Client: The target is a MarR family transcriptional regulator from Microbacteriaceae: MTDVSSDADTDARAASLARVIERIAVVTREVTARGAYPFQERGLGRASMNLLFALARRDGARVAELAHRLGITSGAVTQTVDTLRAAGLVTSEVSEGDKRGRVIRLSEDARREISGFEREYVEAVAPAFAGLSTHDVLELDRILAAVTIAEER

The starting minibinder is: SILDEAYAFIAGMDSRSPALRRLARITFDYLERRKREAEENGRDTEEIEEDAEDLLNLFFFLYIRS

Predicted complex (target, then binder):
Amino acid sequence: MTDVSSDADTDARAASLARVIERIAVVTREVTARGAYPFQERGLGRASMNLLFALARRDGARVAELAHRLGITSGAVTQTVDTLRAAGLVTSEVSEGDKRGRVIRLSEDARREISGFEREYVEAVAPAFAGLSTHDVLELDRILAAVTIAEER
Amino acid sequence: SILDEAYAFIAGMDSRSPALRRLARITFDYLERRKREAEENGRDTEEIEEDAEDLLNLFFFLYIRS
């Protein structure tokens, strides 16, 4: 036999979750920001932009890995890497003693543009959180990290 | 156009970000439909395109951090 208090607690939790979902939807618009995306002023083609973002997400990859991640041929990756190297946006490095594969990385300039974009984005959306103290923001971060999100499985 | 850029970005997203890719597709499919409807009715699309730019920047930010 269930306790009436136990049923009320279950209902209160469900009601609060519904409100949380509603508030997340409202907040989502408040965390969008106007601004230039990385590399916008360089006039790069779509293949170049996609490769740069793939490296920004996880830097240091061989051609075959990038081809798999991007869903294109290794030849297309090689051509795009050559273009980006000429533009000074990626480097190609060989590990000491391993000549079979080169690791493609963001150049220092490209990394700086990515980091600048990240910083500018946070600064642009920060006013939406001005009503929260630093401690509140850190607590919100901890609470949200406890929510399990199934990705990459 | 900004929607063309969004679809090119979605197409190039890592296969290991399927939930984010799906969310981006749903978002920009909705915006594309709203843009098409506005054009068919002779309405200005500036607000829709501004929303698309803002949302694409959000997806760039989320993607590079995922």

All structures and changes in binding here are computed, not measured.

What does the binder edit Asn57Ala do?

Consultant: It outperforms the start in silico and becomes the working design. Asn57, in the binder's third helix, hydrogen-bonds to the backbone of target Gly35. Alanine gives that up and only grazes target Gly35, Phe117 and Tyr121. A small nonpolar group may sit more easily beside those rings than an amide.

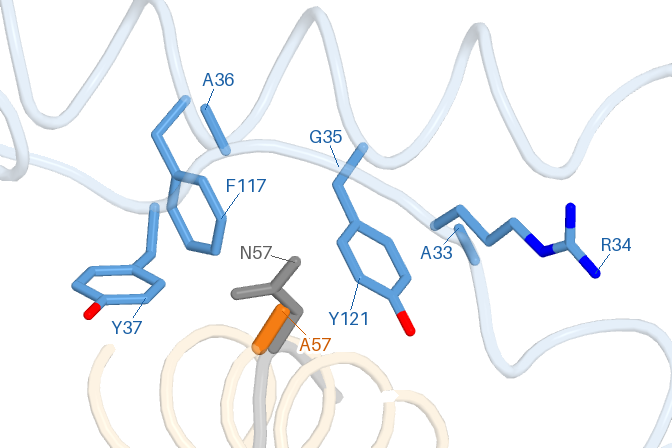
Asn57Ala near target Gly35, Phe117 and Tyr121, with the old side chain gray, the new one orange and target residues blue. Here and below, any dashes link polar atoms that lie close in one sampled model; some don't hold up in repeat predictions, and the text doesn't count them.

Client: What about Ile64Glu?

Consultant: Predicted affinity is far lower. Ile64, near the end of the third helix, rests against target Phe53, Ala56, Phe117 and Glu118. With glutamate, no reliable complex emerges, plausibly because a negative charge suits neither the greasy surface nor Glu118.

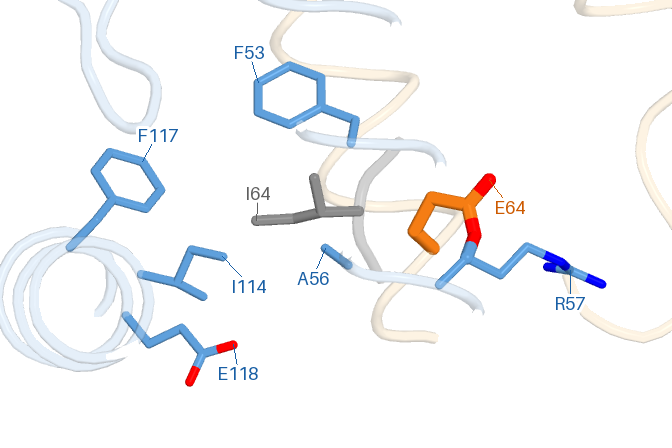
Ile64Glu with target Phe53, Ala56, Phe117 and Glu118.

Client: And Ile64Phe?

Consultant: It underperforms badly in silico. The ring keeps isoleucine's partners and also reaches target Pro38 and Ile114, so the contacts don't explain the loss. Shape may matter here as much as hydrophobicity.

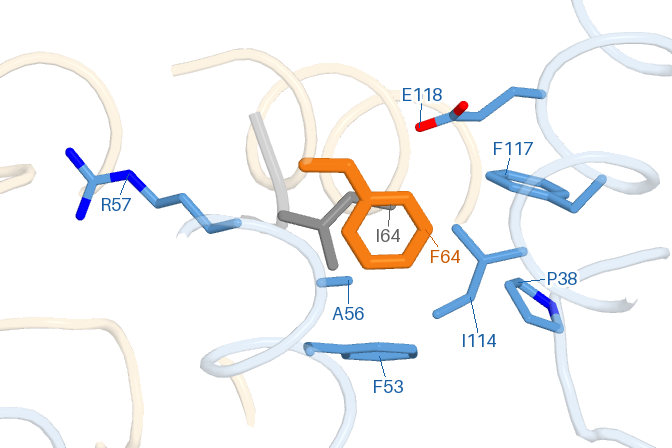
Ile64Phe among target Pro38, Phe53, Ile114 and Phe117.

Client: How does Asp4Glu + Arg65Tyr fare?

Consultant: Predicted affinity drops sharply. Binder Asp4, in the first helix, forms a salt bridge with target Arg46, while binder Arg65 only brushes target Glu118. The variant has no dependable placement, and either edit could be responsible.

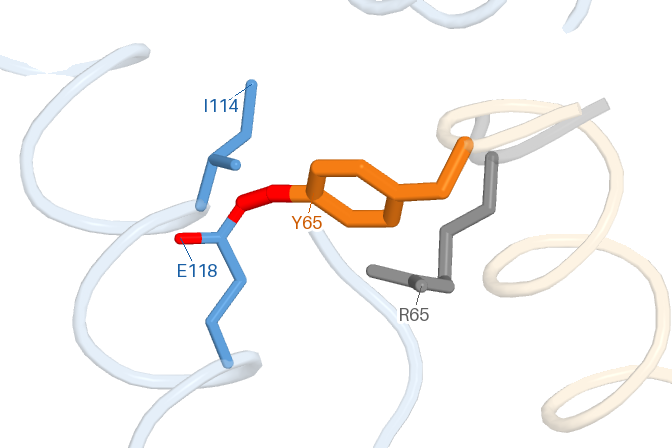
Arg65Tyr beside target Ile114 and Glu118.

Client: Next is Arg16Lys + Phe61Pro.

Consultant: In silico it underperforms severely, with no convincing bound structure. Lysine retains the positive charge that binder loop residue Arg16 holds near target Arg58. Proline removes a ring lying against target Phe117, Glu118, Tyr121 and Val122 and tends to break helices, making it the likelier cause.

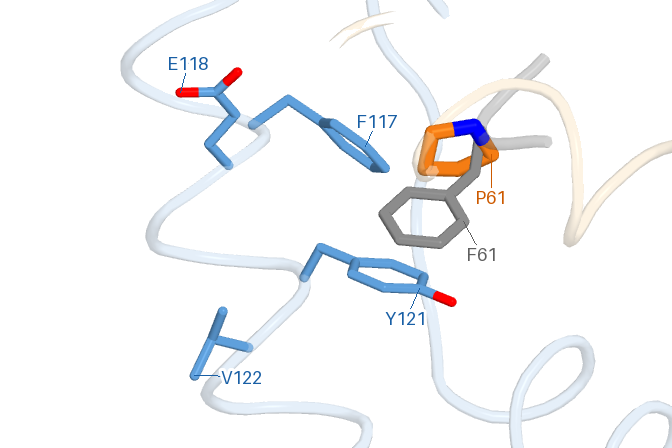
Phe61Pro facing target Phe117, Glu118, Tyr121 and Val122.

Client: What happens with Phe61Tyr + Ile64Leu?

Consultant: Predicted affinity is lower. Tyrosine keeps phenylalanine's partners, while leucine trades target Phe53 for Ile114. Despite some new packing elsewhere, binder Ala8 loses its backbone hydrogen bond to target Asn50, and binder Asp14 its salt bridge to target Arg57. This step cannot separate the edits.

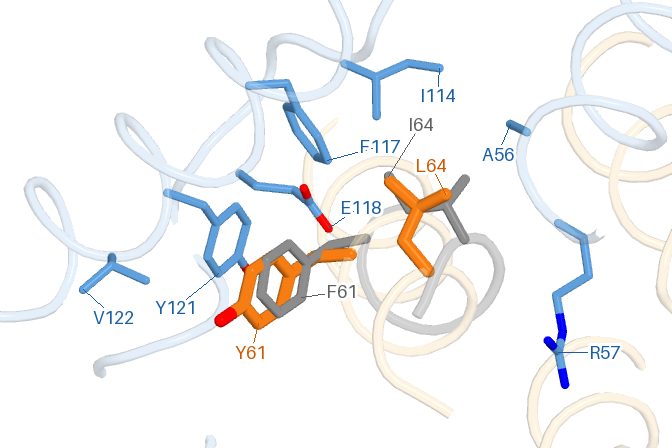
Phe61Tyr + Ile64Leu with target Ile114, Phe117, Glu118 and Tyr121.

Client: And Ser17Gln + Ile64Met?

Consultant: The pair underperforms by a wide margin in silico, and its placement is uncertain. The short binder loop residue Ser17 hydrogen-bonds to target Arg57, and branched Ile64 fills a hydrophobic spot. Both replacements are longer and more flexible, and either might spoil the fit.

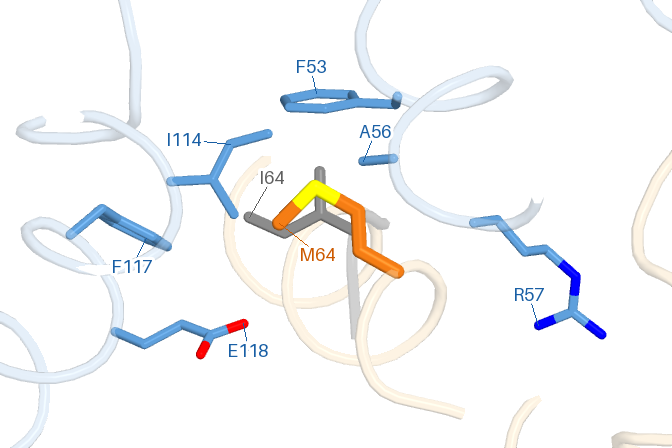
Ile64Met near target Phe53, Ala56 and Phe117.

Client: What does Ile2Val + Phe60Arg give?

Consultant: Much lower predicted affinity. Binder position 2 makes no lasting target contact with either residue. Phe60, in the third helix, nestles among target Tyr37, Phe53 and Phe117, and arginine loses Tyr37. Placing a charge among those rings is probably the larger cost.

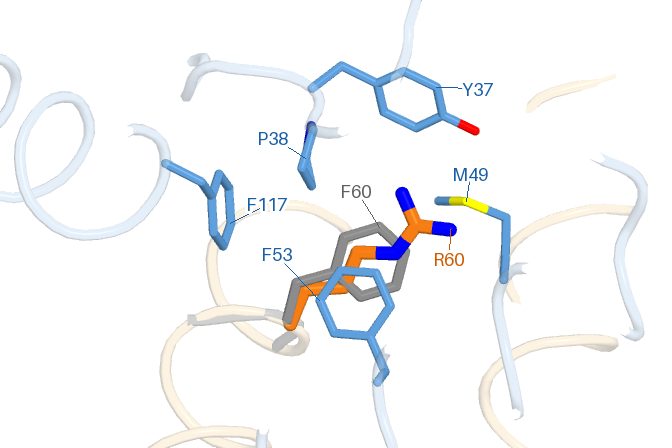
Phe60Arg among target Tyr37, Phe53 and Phe117.

Client: How about Leu58Ile + Ser66Val?

Consultant: It underperforms heavily in silico, yielding no trustworthy complex. Binder Leu58 leans on target Tyr121, and the terminal Ser66 hydrogen-bonds to target Arg57. Isoleucine branches closer to the backbone and valine has no hydroxyl, so either could hurt.

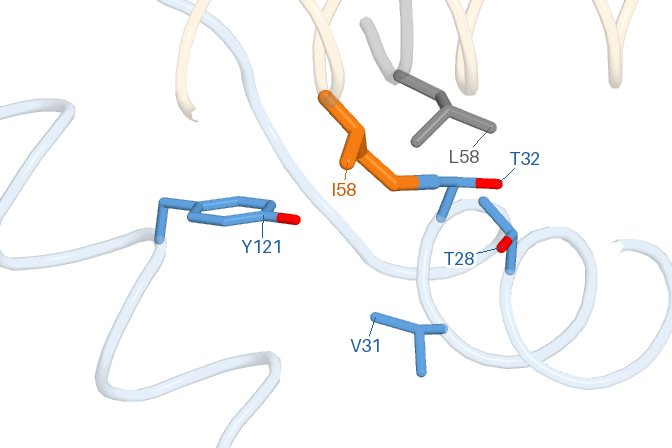
Leu58Ile near target Thr32 and Tyr121.

Client: And Tyr63Gln + Ile64Trp?

Consultant: Predicted affinity falls steeply, and the binding arrangement is unresolved. Glutamine removes the binder ring that lies against target Phe53 and Arg57. Tryptophan may be too bulky at 64, as phenylalanine's result suggests.

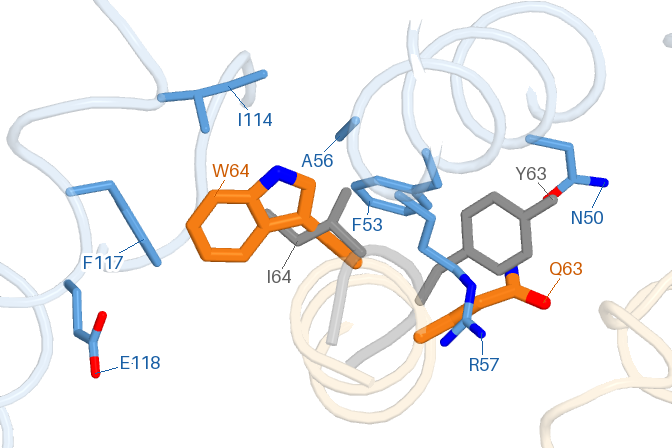
Tyr63Gln + Ile64Trp with target Phe53, Arg57 and Phe117.

Client: What about Phe60Trp?

Consultant: It underperforms the working design in silico. Tryptophan keeps the aromatic partners and adds target Pro38 and Met49, but binder Ala8 loses its bond to target Asn50, and binder Ile64 slips off target Ala56. The larger ring may nudge the binder out of position.

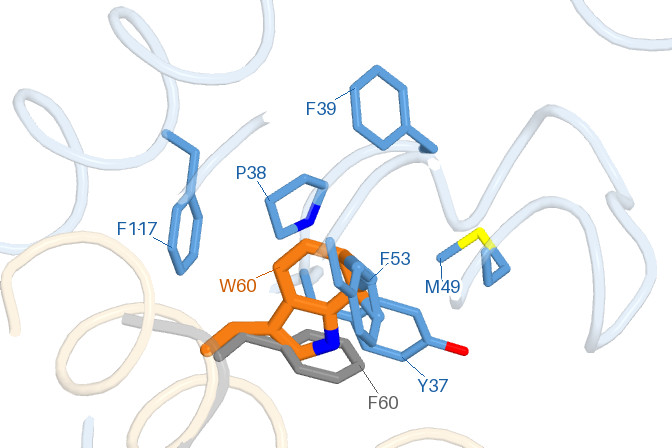
Phe60Trp among target Tyr37, Pro38, Met49, Phe53 and Phe117.

Client: How does Ala8Ser + Ile64Leu compare?

Consultant: Predicted affinity is essentially unchanged, so the working design stays. Serine, in the first helix, adds a hydrogen bond to target Asn50, and leucine exchanges target Ala56 for Ile114. Leucine thus seems tolerable, which casts suspicion on Phe61Tyr in the earlier pair, although serine could be masking a cost.

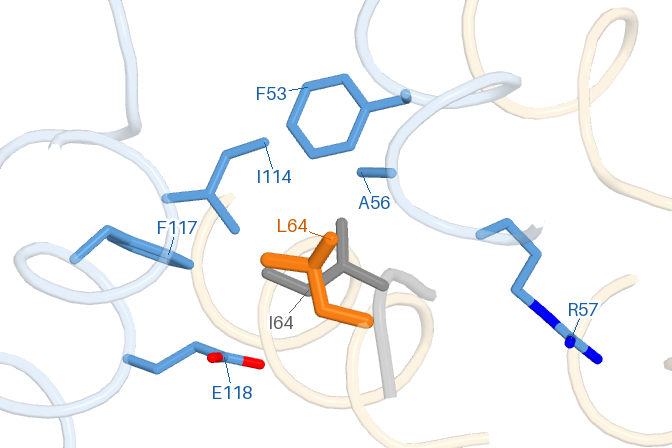
Ile64Leu with target Phe53, Ala56, Ile114 and Phe117.

Client: Next is Ala11Leu + Ile64Pro.

Consultant: In silico it underperforms greatly, without a credible bound position. Binder Ala11 only skims target Leu70, so leucine's effect is unclear. Proline probably distorts the helix end and disrupts Ile64's hydrophobic packing.

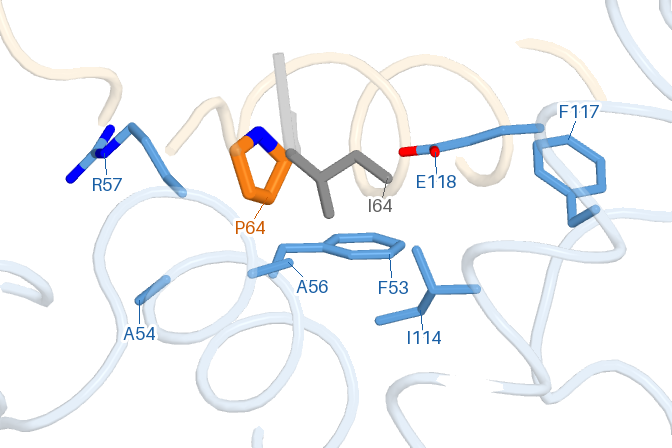
Ile64Pro facing target Phe53, Ala56 and Phe117.

Client: And Ala8Arg + Asp14Glu?

Consultant: Predicted affinity is much lower. Arginine puts a positive charge beside target Arg46, and the backbone bond to target Asn50 disappears. Glutamate, in the binder loop, preserves aspartate's salt bridges to target Arg57, Arg58 and Arg69. Crowding and repulsion at position 8 look the likelier explanation.

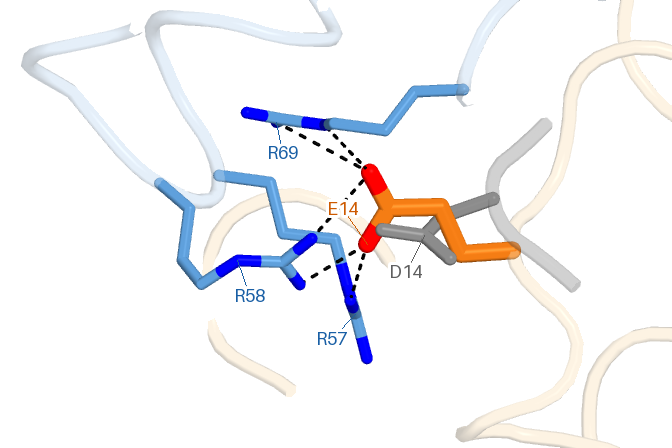
Asp14Glu with target Arg57, Arg58 and Arg69.

Client: What does Glu53Gln + Phe60Met do?

Consultant: It outperforms in silico, and both edits enter the working design. Binder Glu53, in the third helix, has no consistent target contact, whereas neutral glutamine touches target Gly35 and hydrogen-bonds to its backbone. Methionine keeps target Tyr37, Phe53 and Phe117, perhaps by flexing between their rings. Binder Phe9 also gains target Phe53, and binder Glu5 swaps a hydrogen bond with target Tyr37 for a salt bridge with Arg46. Neither edit can take sole credit.

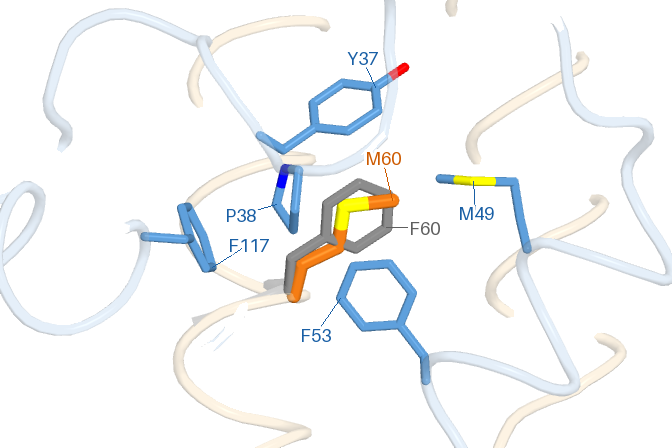
Phe60Met among target Tyr37, Phe53 and Phe117.

Client: How about Ser17Ala + Tyr63Ala?

Consultant: Predicted affinity is far below the working design's. The binder loses Ser17's hydrogen bond to target Arg57 and Tyr63's packing against target Phe53 and Arg57. Both alanines scarcely reach that arginine, and new contacts elsewhere apparently cannot compensate.

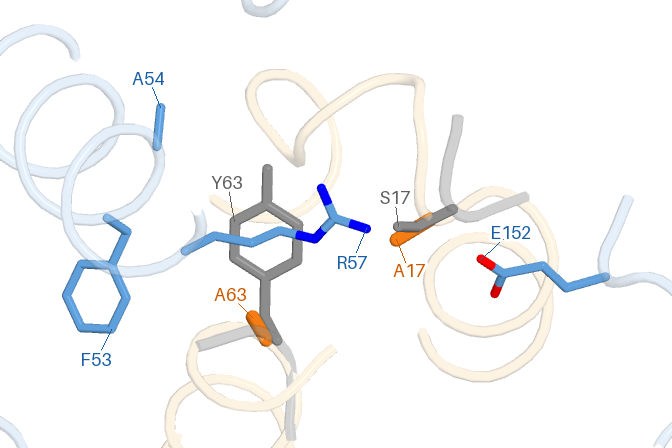
Ser17Ala + Tyr63Ala near target Phe53 and Arg57.

Client: And Asp14Ser + Phe61Leu?

Consultant: That underperforms in silico. Serine gives up the salt bridges to target Arg57, Arg58 and Arg69, while leucine retains target Phe117, Glu118 and Tyr121 but misses Val122. Lost charge pairing and thinner packing could both contribute.

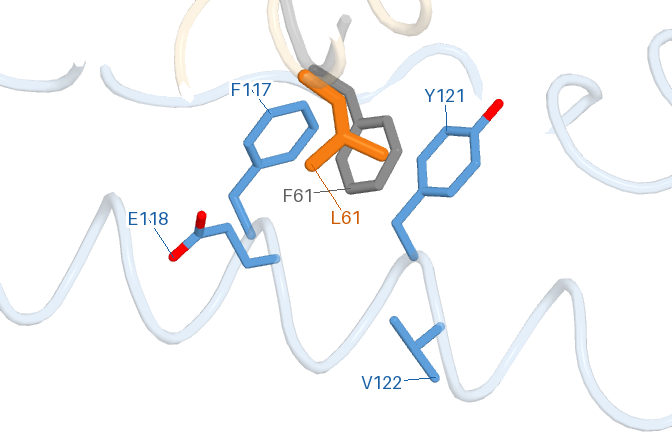
Phe61Leu facing target Phe117, Glu118, Tyr121 and Val122.

Client: What comes of Glu5Phe + Asp54Gly?

Consultant: Predicted affinity is higher, so both join the working design. Phenylalanine, in the first helix, replaces the salt bridge to target Arg46 with packing against target Tyr37, Arg46 and Met49. Glycine gives up aspartate's contact with target Arg34 and its bond to the Gly35 backbone, while neighboring binder Gln53 gains target Tyr37. Added hydrophobic contact or extra room for the target loop could explain the gain, but the edits aren't separated.

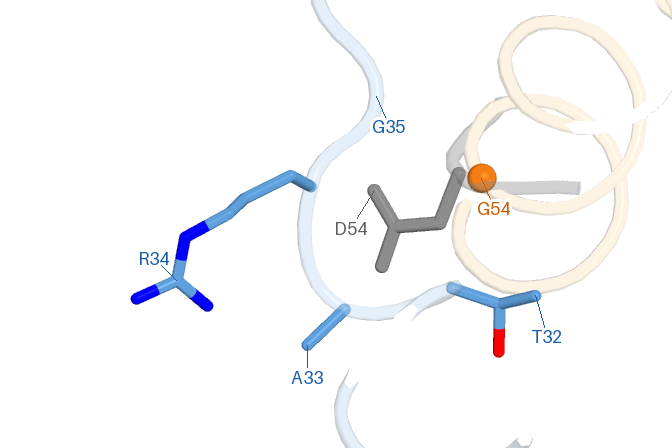
Asp54Gly beside target Thr32, Arg34 and Gly35.

Client: And Ser1Ile + Leu58Val?

Consultant: It underperforms in silico and is not kept. Binder Ser1 hardly meets target Arg46, and isoleucine finds no stable partner. Binder Leu58 now spans target Thr32 and Tyr121, whereas valine reaches only Tyr121, suggesting that leucine's reach matters.

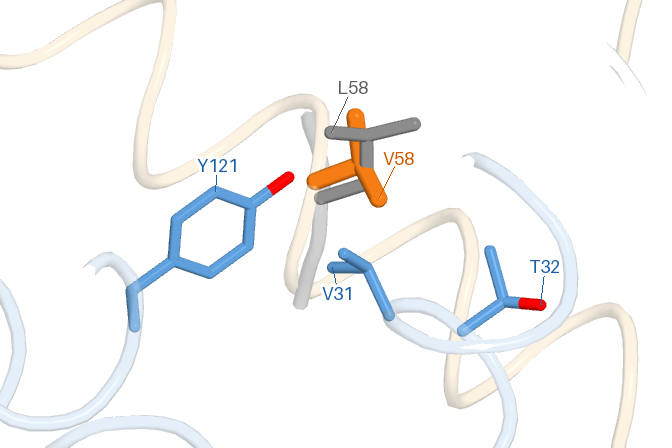
Leu58Val near target Thr32 and Tyr121.

Client: Which design is best overall?

Consultant: The one carrying Glu5Phe + Glu53Gln + Asp54Gly + Asn57Ala + Phe60Met. It far outperforms the start in silico, with a confidently modelled interface.

Its sequence is: SILDFAYAFIAGMDSRSPALRRLARITFDYLERRKREAEENGRDTEEIEEDAQGLLALFMFLYIRS

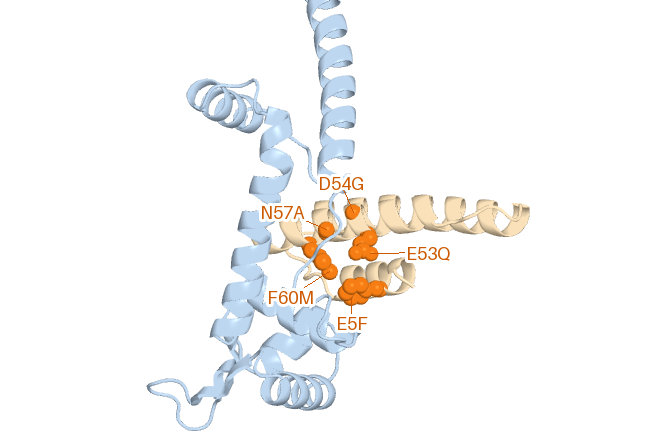
The final complex, with the target pale blue, the binder pale orange and side chains that differ from the start as orange spheres.

Client: What does this target want from a binder?

Consultant: The predictions favor a well-fitted hydrophobic face on the binder's third helix. That means leucine at 58 against target Thr32 and Tyr121, methionine or phenylalanine at 60 among target Tyr37, Phe53 and Phe117, and phenylalanine at 61 reaching target Val122. Position 64 suits isoleucine, or perhaps leucine, against target Phe53 and Phe117.

Beside the target's Gly35 loop, they favor alanine at binder position 57, with glutamine at 53 and glycine at 54. On the first helix, phenylalanine at 5 and a small residue at 8 suit the surface around target Arg46. Binder Asp14, Ser17, Tyr63 and Ser66 supply charge pairing, hydrogen bonds and packing around target Arg57. Most of these preferences come from paired edits and are tentative.

The predictions disfavor charge at binder positions 60 and 64, tryptophan at 60, aromatic rings at 64, proline in the third helix and arginine at 8. Extra contacts alone do not ensure higher predicted affinity.